The target, a phosphate transport regulator: MLFSSKKDKFSVMLGDIATNLNECSKYFVDYKIQNINSLKELSENMKEYETKGDSYIHQIIMELNKTFITPIEREDILQLAMHMDDVLDGLEHCSARFEMYSITNADEYMIKFVEWIHQCTIEISHAVELLSEKKLPNMRVHAIKIKDYESKCDDVLRASIKHLFATETNPIKIIQYKELYEMFEEIADSCQDVANTLETIIMRNA

The starting design, a 72-residue minibinder: DDDDDREERRLAAYMLIYSLYKQARKIAFSSSSSSSSSSSARARTAFLRSLARALIHSLDEEMQRLAARQLQ

The predicted pose of the binder on its target:
């Protein structure tokens, strides 16, 4: 088997998506909400990450159209890129809800969701780097970790819904917080979709 | 000419796949978890994803045929 030290164009573009996603989730985890103006800043910066991610998807699509022979199946390249973009879009959507609902203090469940999702994006970045190095069997541990973290988010969802309905009496807050908890779990679901695509890539190419 | 037209149509098809997928995800995010509304939204999402997958497969077959021609 030939070892290549140079990354192909698709590996670079997939890496760019993964890096932007990881930077976005890191920014969200670390952001300190101070007031209503902080929420606007958060939402605007998260939108910039989403816009940058969208441009990377367009670049991959343009390159797929030009390239006759790809290092892995076209379907897998596109699915991996689109599922990573789904995670990014979900994070942006959640940040927009904080601004829309004037949520200036993230609760313990929201913090746990974002932390687990950020851990998923770290594993995604590692797996995509290994893909670029053609070290496909080594990607499996990262896919397993992503699925474990998604399982943790499912536990957080259940706990958050139980606590919300046991303690909150304002129906407007119940609607807002339930929506946010469910949106965070949907992001975790998208991380699992990335892991499933990584496993498909391993199975087809290793 | 004809090759340029095919390339443009192929690019449009890739962009359609992306748009369908984004719309399917947007529908899934905007849906409440209520059973009837959620069920309809999930069905629409599954349909749009299935359509996107079929288009990806069709484009993949076209590119494989083009690659075979280039190697001759």
């Amino acid at each position: 088997m030939l070892f290549s030290s140079k990354k192909d164009k698709f590996s670079v573009m997939l890496g760019d998506i993964a890096t932007n996603l990881n930077e976005c989730s890191k920014y969200f985890v670390d952001y300190k909400i101070q007031n209503i103006n902080s929420l606007k800043e958060l939402s605007e910066n998260m939108k910039e990450y989403e816009t940058k991610g969208d441009s990377y998807i367009h670049q991959i699509i343009m390159e797929l159209n030009k390239t006759f022979i790809t290092p892995i199946e076209r379907e897998d390249i596109l699915q991996l890129a689109m599922h990573m973009d789904d995670v990014l879009d979900g994070l942006e959507h959640c940040s927009a809800r904080f601004e829309m609902y004037s949520i200036t203090n993230a609760d313990e469940y929201m913090i746990k969701f974002v932390e687990w999702i950020h851990q998923c994006t770290i594993e995604i970045s590692h797996a995509v780097e290994l893909l670029s190095e053609k070290k496909l069997p080594n990607m499996r541990v990262h896919a397993i970790k992503i699925k474990d973290y998604e399982s943790k988010c499912d536990d957080v969802l259940r706990a958050s819904i139980k606590h919300l309905f046991a303690t909150e009496t304002n129906p407007i807050k119940i609607i807002q917080y339930k929506e946010l908890y469910e949106m965070f779990e949907e992001i975790a679901d998208s991380c699992q979709d990335v892991a499933n695509t990584l496993e498909t890539i391993i199975m087809r190419n290793a | 000419d004809d090759d340029d037209d095919r390339e443009e149509r192929r690019l449009a098809a890739y962009m359609l796949i992306y748009s369908l997928y984004k719309q399917a995800r947007k529908i899934a995010f905007s849906s409440s978890s209520s059973s009837s509304s959620s069920s309809s939204a999930r069905a629409r999402t599954a349909f749009l994803r299935s359509l996107a997958r079929a288009l990806i497969h069709s484009l993949d077959e076209e590119m494989q045929r083009l690659a075979a021609r280039q190697l001759q």

The site is mostly helical. The target's nonpolar I57, I61, L78 and M82 lie beside its acidic D54, D85, D86 and D89, with its loop residue F68 at one end and E186 toward the other. The binder covers this surface with two helices joined by a loop. All structures and binding effects described here are computed, and none has been measured in a laboratory.

The first variant changes the binder's E to A at position 7, Y to S at 21 and I to S at 56, and computed binding stays about level. Both serines give up packing, and S21 loses hydrogen bonds to target H83 and D86. New bonds from A7's backbone to target N65 and from binder Y18 to target D85 may compensate. The start remains the parent, meaning the best design so far.

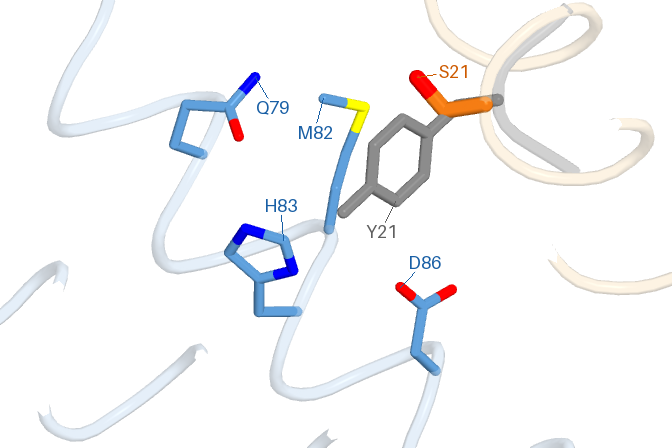
Y to S at position 21 near target M82, H83 and D86, with the old side chain gray, the new one orange and target residues blue. These views use one predicted model apiece and draw its polar contacts as dashes; some don't hold up in repeat predictions, and the text doesn't count them.

With R to M at position 25, R to N at 53 and A to S at 67, the design comes out far behind in the prediction. The arginines form salt bridges in the parent, R25 with target D86 and E186, and R53 with target E75. Removing positive charge from an acidic site is a plausible cause, though the variant cannot be placed reliably on the target.

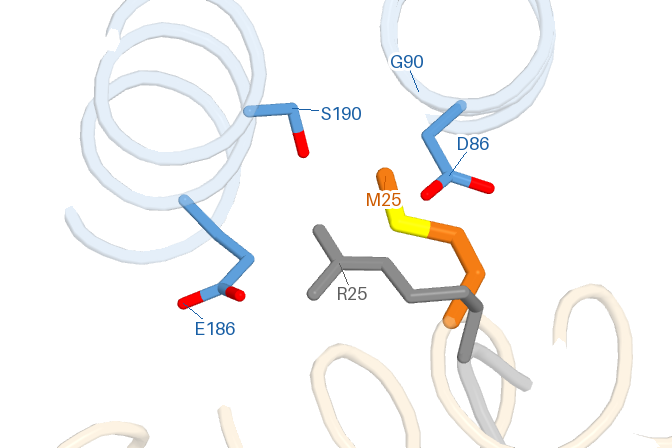
R to M at position 25, near target D86, E186 and S190.

Substituting I to V at position 17, F to Y at 29 and L to M at 66 leaves computed binding essentially unchanged. Y29 gains a hydrogen bond to the backbone of target D86 and packing against H93, but gives up the target's M183 and I187, perhaps an even trade. M66 rests on target F68 as leucine does.

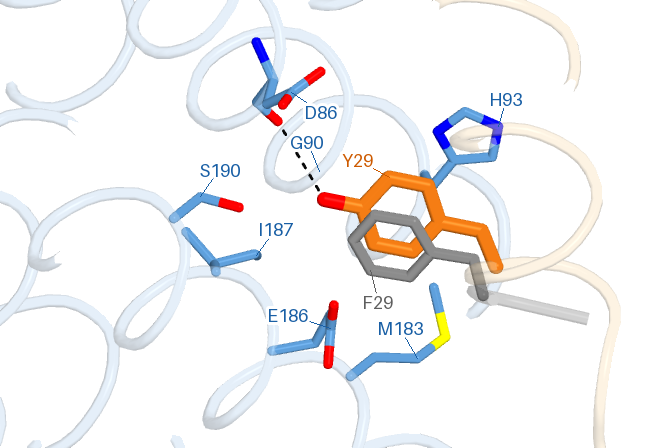
F to Y at position 29, among target D86, G90, H93 and E186.

Computed binding goes down sharply with Y to H at position 18, R to L at 25 and M to L at 63. The parent's Y18 spans target D54, I57, H58, I61 and M82. Histidine offers less surface, and leucine cannot replace the salt bridges of R25. Either loss could matter, but the model gives no dependable complex to check.

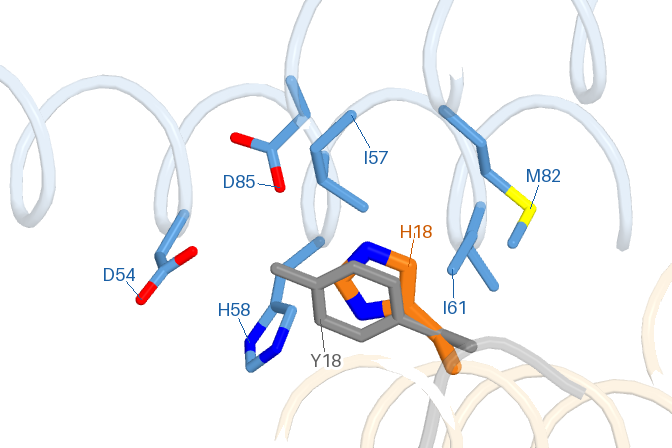
Y to H at position 18, facing target D54, I57, I61 and M82.

A variant with Y to N at position 18, A to F at 67 and Q to F at 70 is much less likely to bind, by the model. Its placement is uncertain, so whether the new rings reach target F68, as the old residues do, is unknown. Small, polar asparagine probably covers target I57, I61 and M82 poorly.

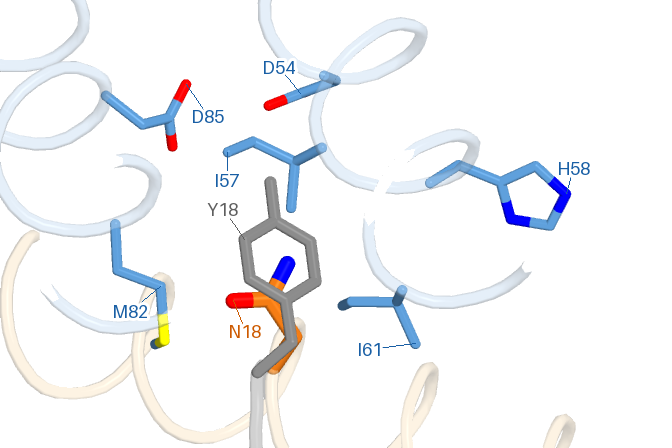
Y to N at position 18, beside target I57, H58, I61 and M82.

Combining Y to W at position 18, F to Y at 29 and S to P at 32 makes computed binding go up, and this variant becomes the parent. W18 loses tyrosine's hydrogen bond to target D54 but lays a larger ring on the same patch. Y29 hydrogen-bonds to target S190 and the D86 backbone, while P32 only grazes target E182. Binder R25 also gains a salt bridge to target D85. The credit cannot be divided among the substitutions.

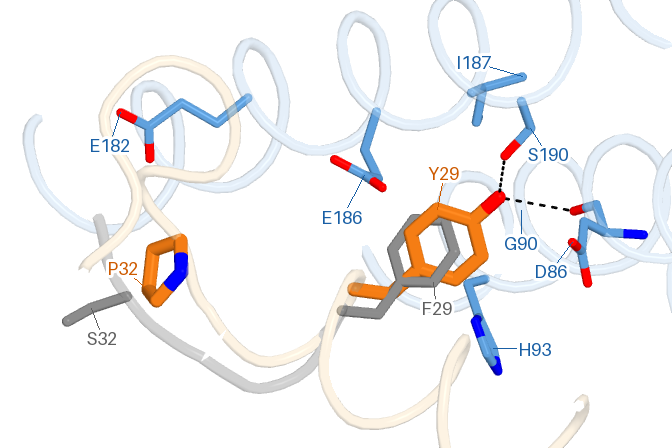
F to Y at position 29 and S to P at 32, with target D86, H93, E182 and S190.

Changing L to F at position 11 and M to Y at 63 gives a rough tie in the prediction. F11 shifts from target M62 to I61 and N65, and Y63 adds hydrogen bonds to target L64 and N65. Binder R10 loses its own bonds to N65, which may cancel the gain. Neither substitution is kept.

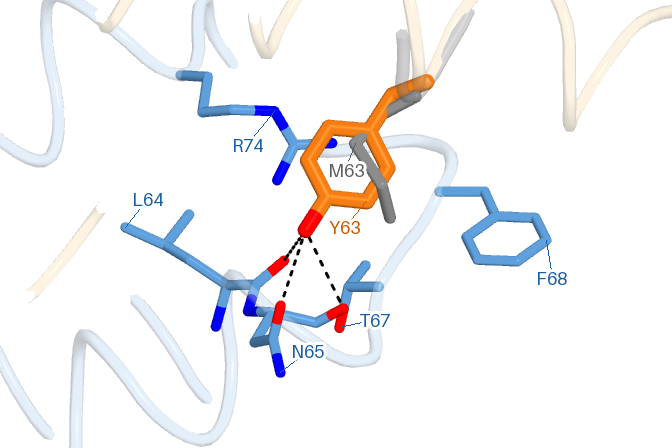
M to Y at position 63, near target L64, N65, F68 and R74.

With E to L at position 7, M to F at 15 and W to Y at 18, computed binding falls steeply. Position 7 loses its backbone hydrogen bond to target N65, while F15 adds contact with target M62. Y18 bonds to target D54 and D85 but no longer lies against I61 and M82, suggesting that polar bonds cannot replace this nonpolar cover.

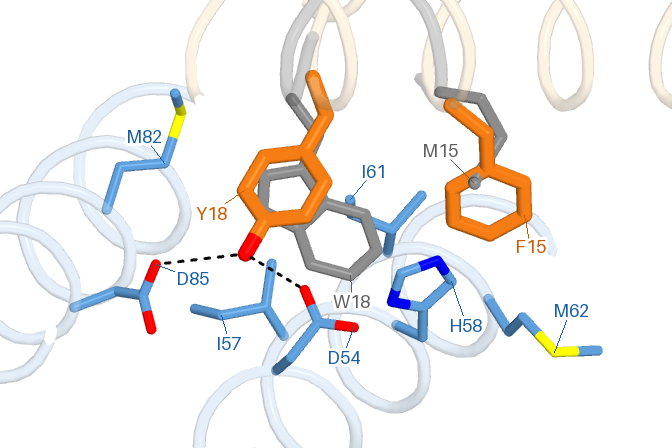
W to Y at position 18 and M to F at 15, with target D54, I61, M62 and M82.

The pair S to P at position 33 and E to A at 61 comes out behind in the prediction. Position 33 only brushes the target around E182, before and after, and binder position 61 has no lasting contact. The contacts do not explain the drop.

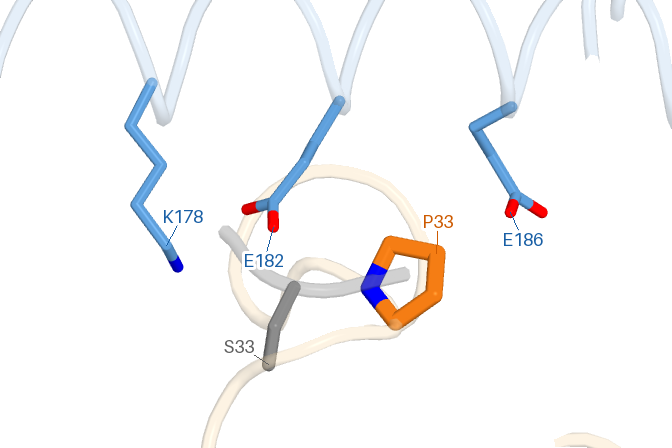
S to P at position 33, near target K178, E182 and E186.

Taking E to Q at position 7, Y to F at 14 and M to F at 15 makes the design more likely to bind, by the model, and all three pass into the parent. Q7 hydrogen-bonds to the backbone of target N65. F14 loses a bond to target R74 but stays against I61 and N65. F15 extends to target M62, and binder L11 gains target I61 and N65. Fuller nonpolar cover around I61 may be the shared benefit.

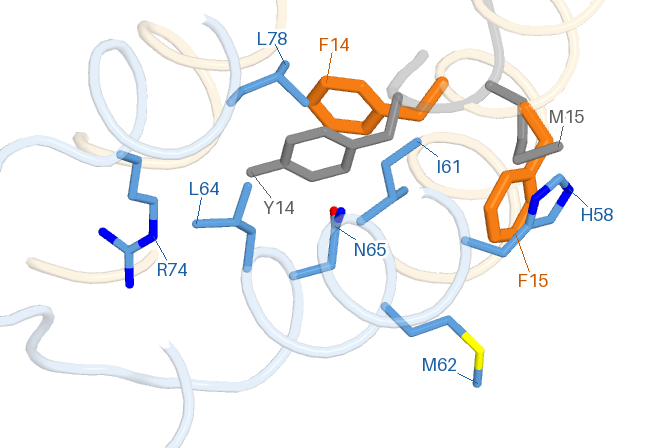
Y to F at position 14 and M to F at 15, against target H58, I61, M62 and N65.

A variant carrying R to T at position 10, W to M at 18 and R to S at 53 lands far behind in the prediction. No trustworthy bound arrangement emerges. The substitutions remove the side chains that bond to target N65, cover target I57, I61 and M82, and pair with target E75, so several losses probably add up.

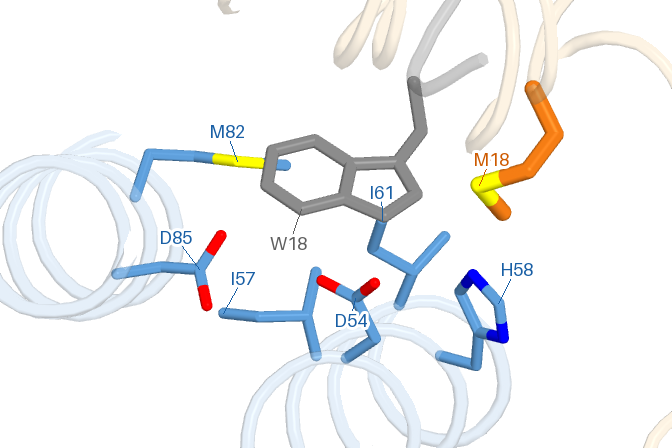
W to M at position 18, near target D54, I57, I61 and M82.

Computed binding rises with K to S at position 26 and S to P at 33, giving a new parent. Position 26 stays at the edge of target H93, P33 settles against target E182, and binder R49 gains contact with target M82. Proline may steady the loop, but it also appears in an earlier losing pair, so it cannot simply take the credit.

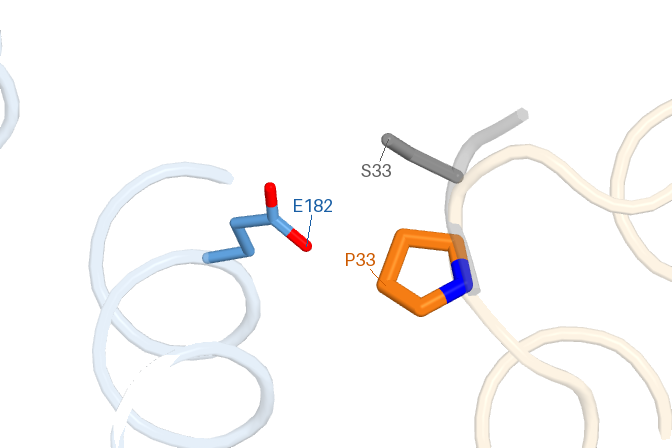
S to P at position 33, beside target E182.

Substituting W to Y at position 18 and Q to R at 70 leaves the design much less likely to bind, by the model. R70 keeps glutamine's contact with target F68. Y18 hydrogen-bonds to target D54 and D85 but again loses M82, as does binder R49, which points toward the smaller ring as the cause.

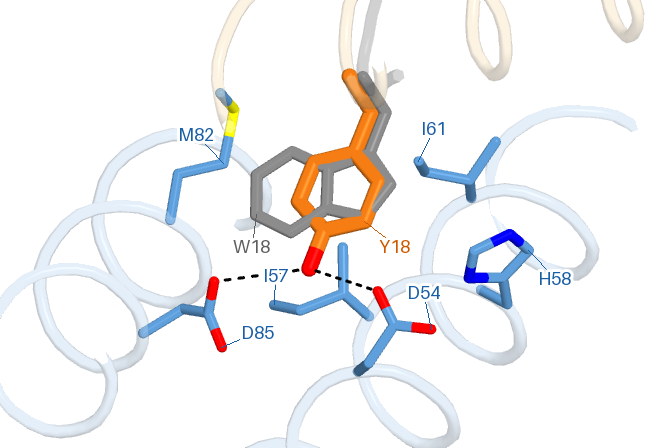
W to Y at position 18, among target D54, I61, M82 and D85.

With E to A at position 61, A to R at 67 and Q to R at 70, computed binding holds steady and the parent is retained. Binder position 61 stays off the target, R67 reaches target F68 and I69 without evident benefit, and R70 still meets F68. That R70 is tolerated here strengthens the case against Y18 in the previous variant.

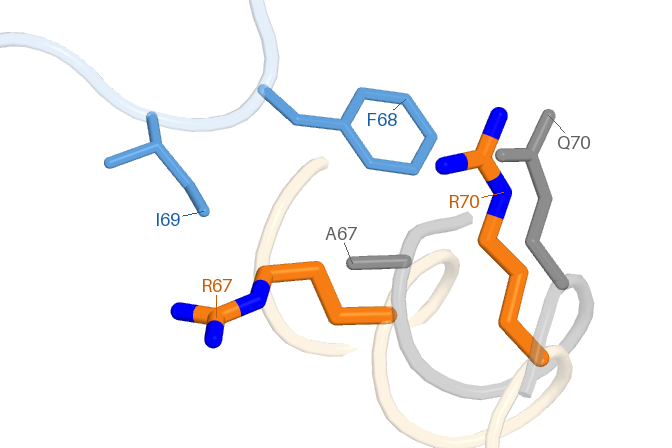
A to R at position 67 and Q to R at 70, by target F68 and I69.

Pairing F to L at position 14 with Q to R at 70 sends computed binding far down. L14 keeps target I61 and N65 but loses L78, and packing also thins at binder L11, Y29 and P33. Since R70 retains target F68, the missing aromatic ring is the likelier cause.

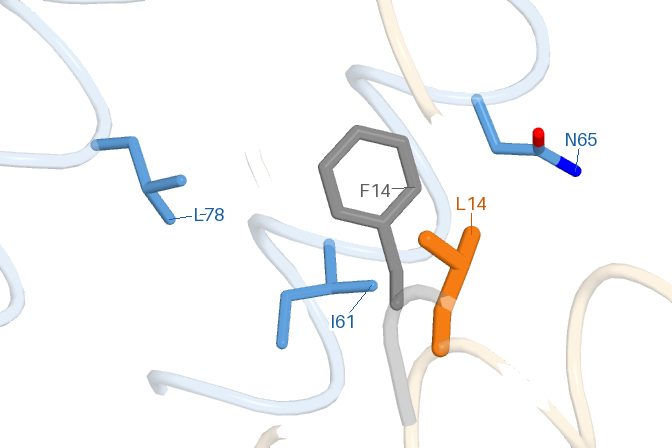
F to L at position 14, near target I61, N65 and L78.

Changing Q to L at position 7, L to S at 16 and Q to A at 64 makes little difference to the prediction, and none is kept. L7 trades a hydrogen bond for packing at target N65, which gains a bond from binder R10. The other two positions make no sustained target contact.

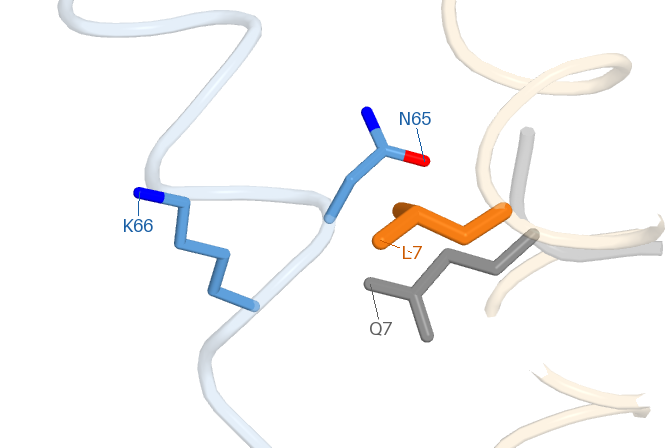
Q to L at position 7, near target N65 and K66.

The best design overall, far ahead of the start in the prediction, is: DDDDDRQERRLAAFFLIWSLYKQARSIAYSSPPSSSSSSSARARTAFLRSLARALIHSLDEEMQRLAARQLQ

It carries Q7, F14, F15, W18, S26, Y29, P32 and P33, and its interface is modelled with confidence.

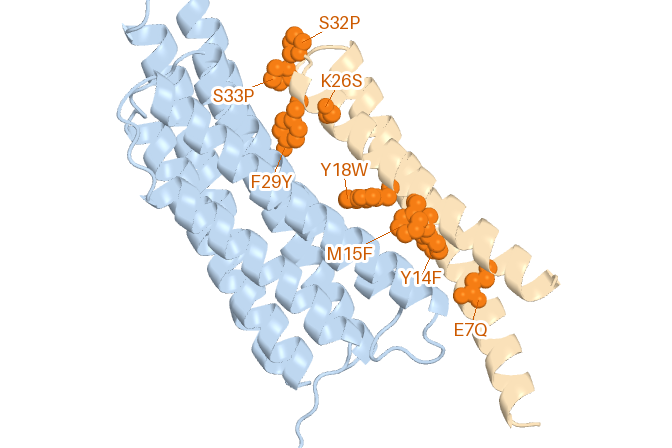
The final complex, with the target pale blue, the binder pale orange and side chains that differ from the start as orange spheres.

For this target, the predictions favor an aromatic face on the binder's first helix: tryptophan at 18 over target I57, I61 and M82, phenylalanine at 14 reaching target L78, and, less certainly, phenylalanine at 15 and tyrosine at 29. They also favor keeping arginine at binder positions 25 and 53, opposite the target's D85, D86 and D89 cluster and its E75 respectively. Added contacts near target F68 bring little predicted gain. Although no substitution is tested alone, the predictions consistently go against variants that shrink position 18, remove the ring at 14 or neutralize those arginines.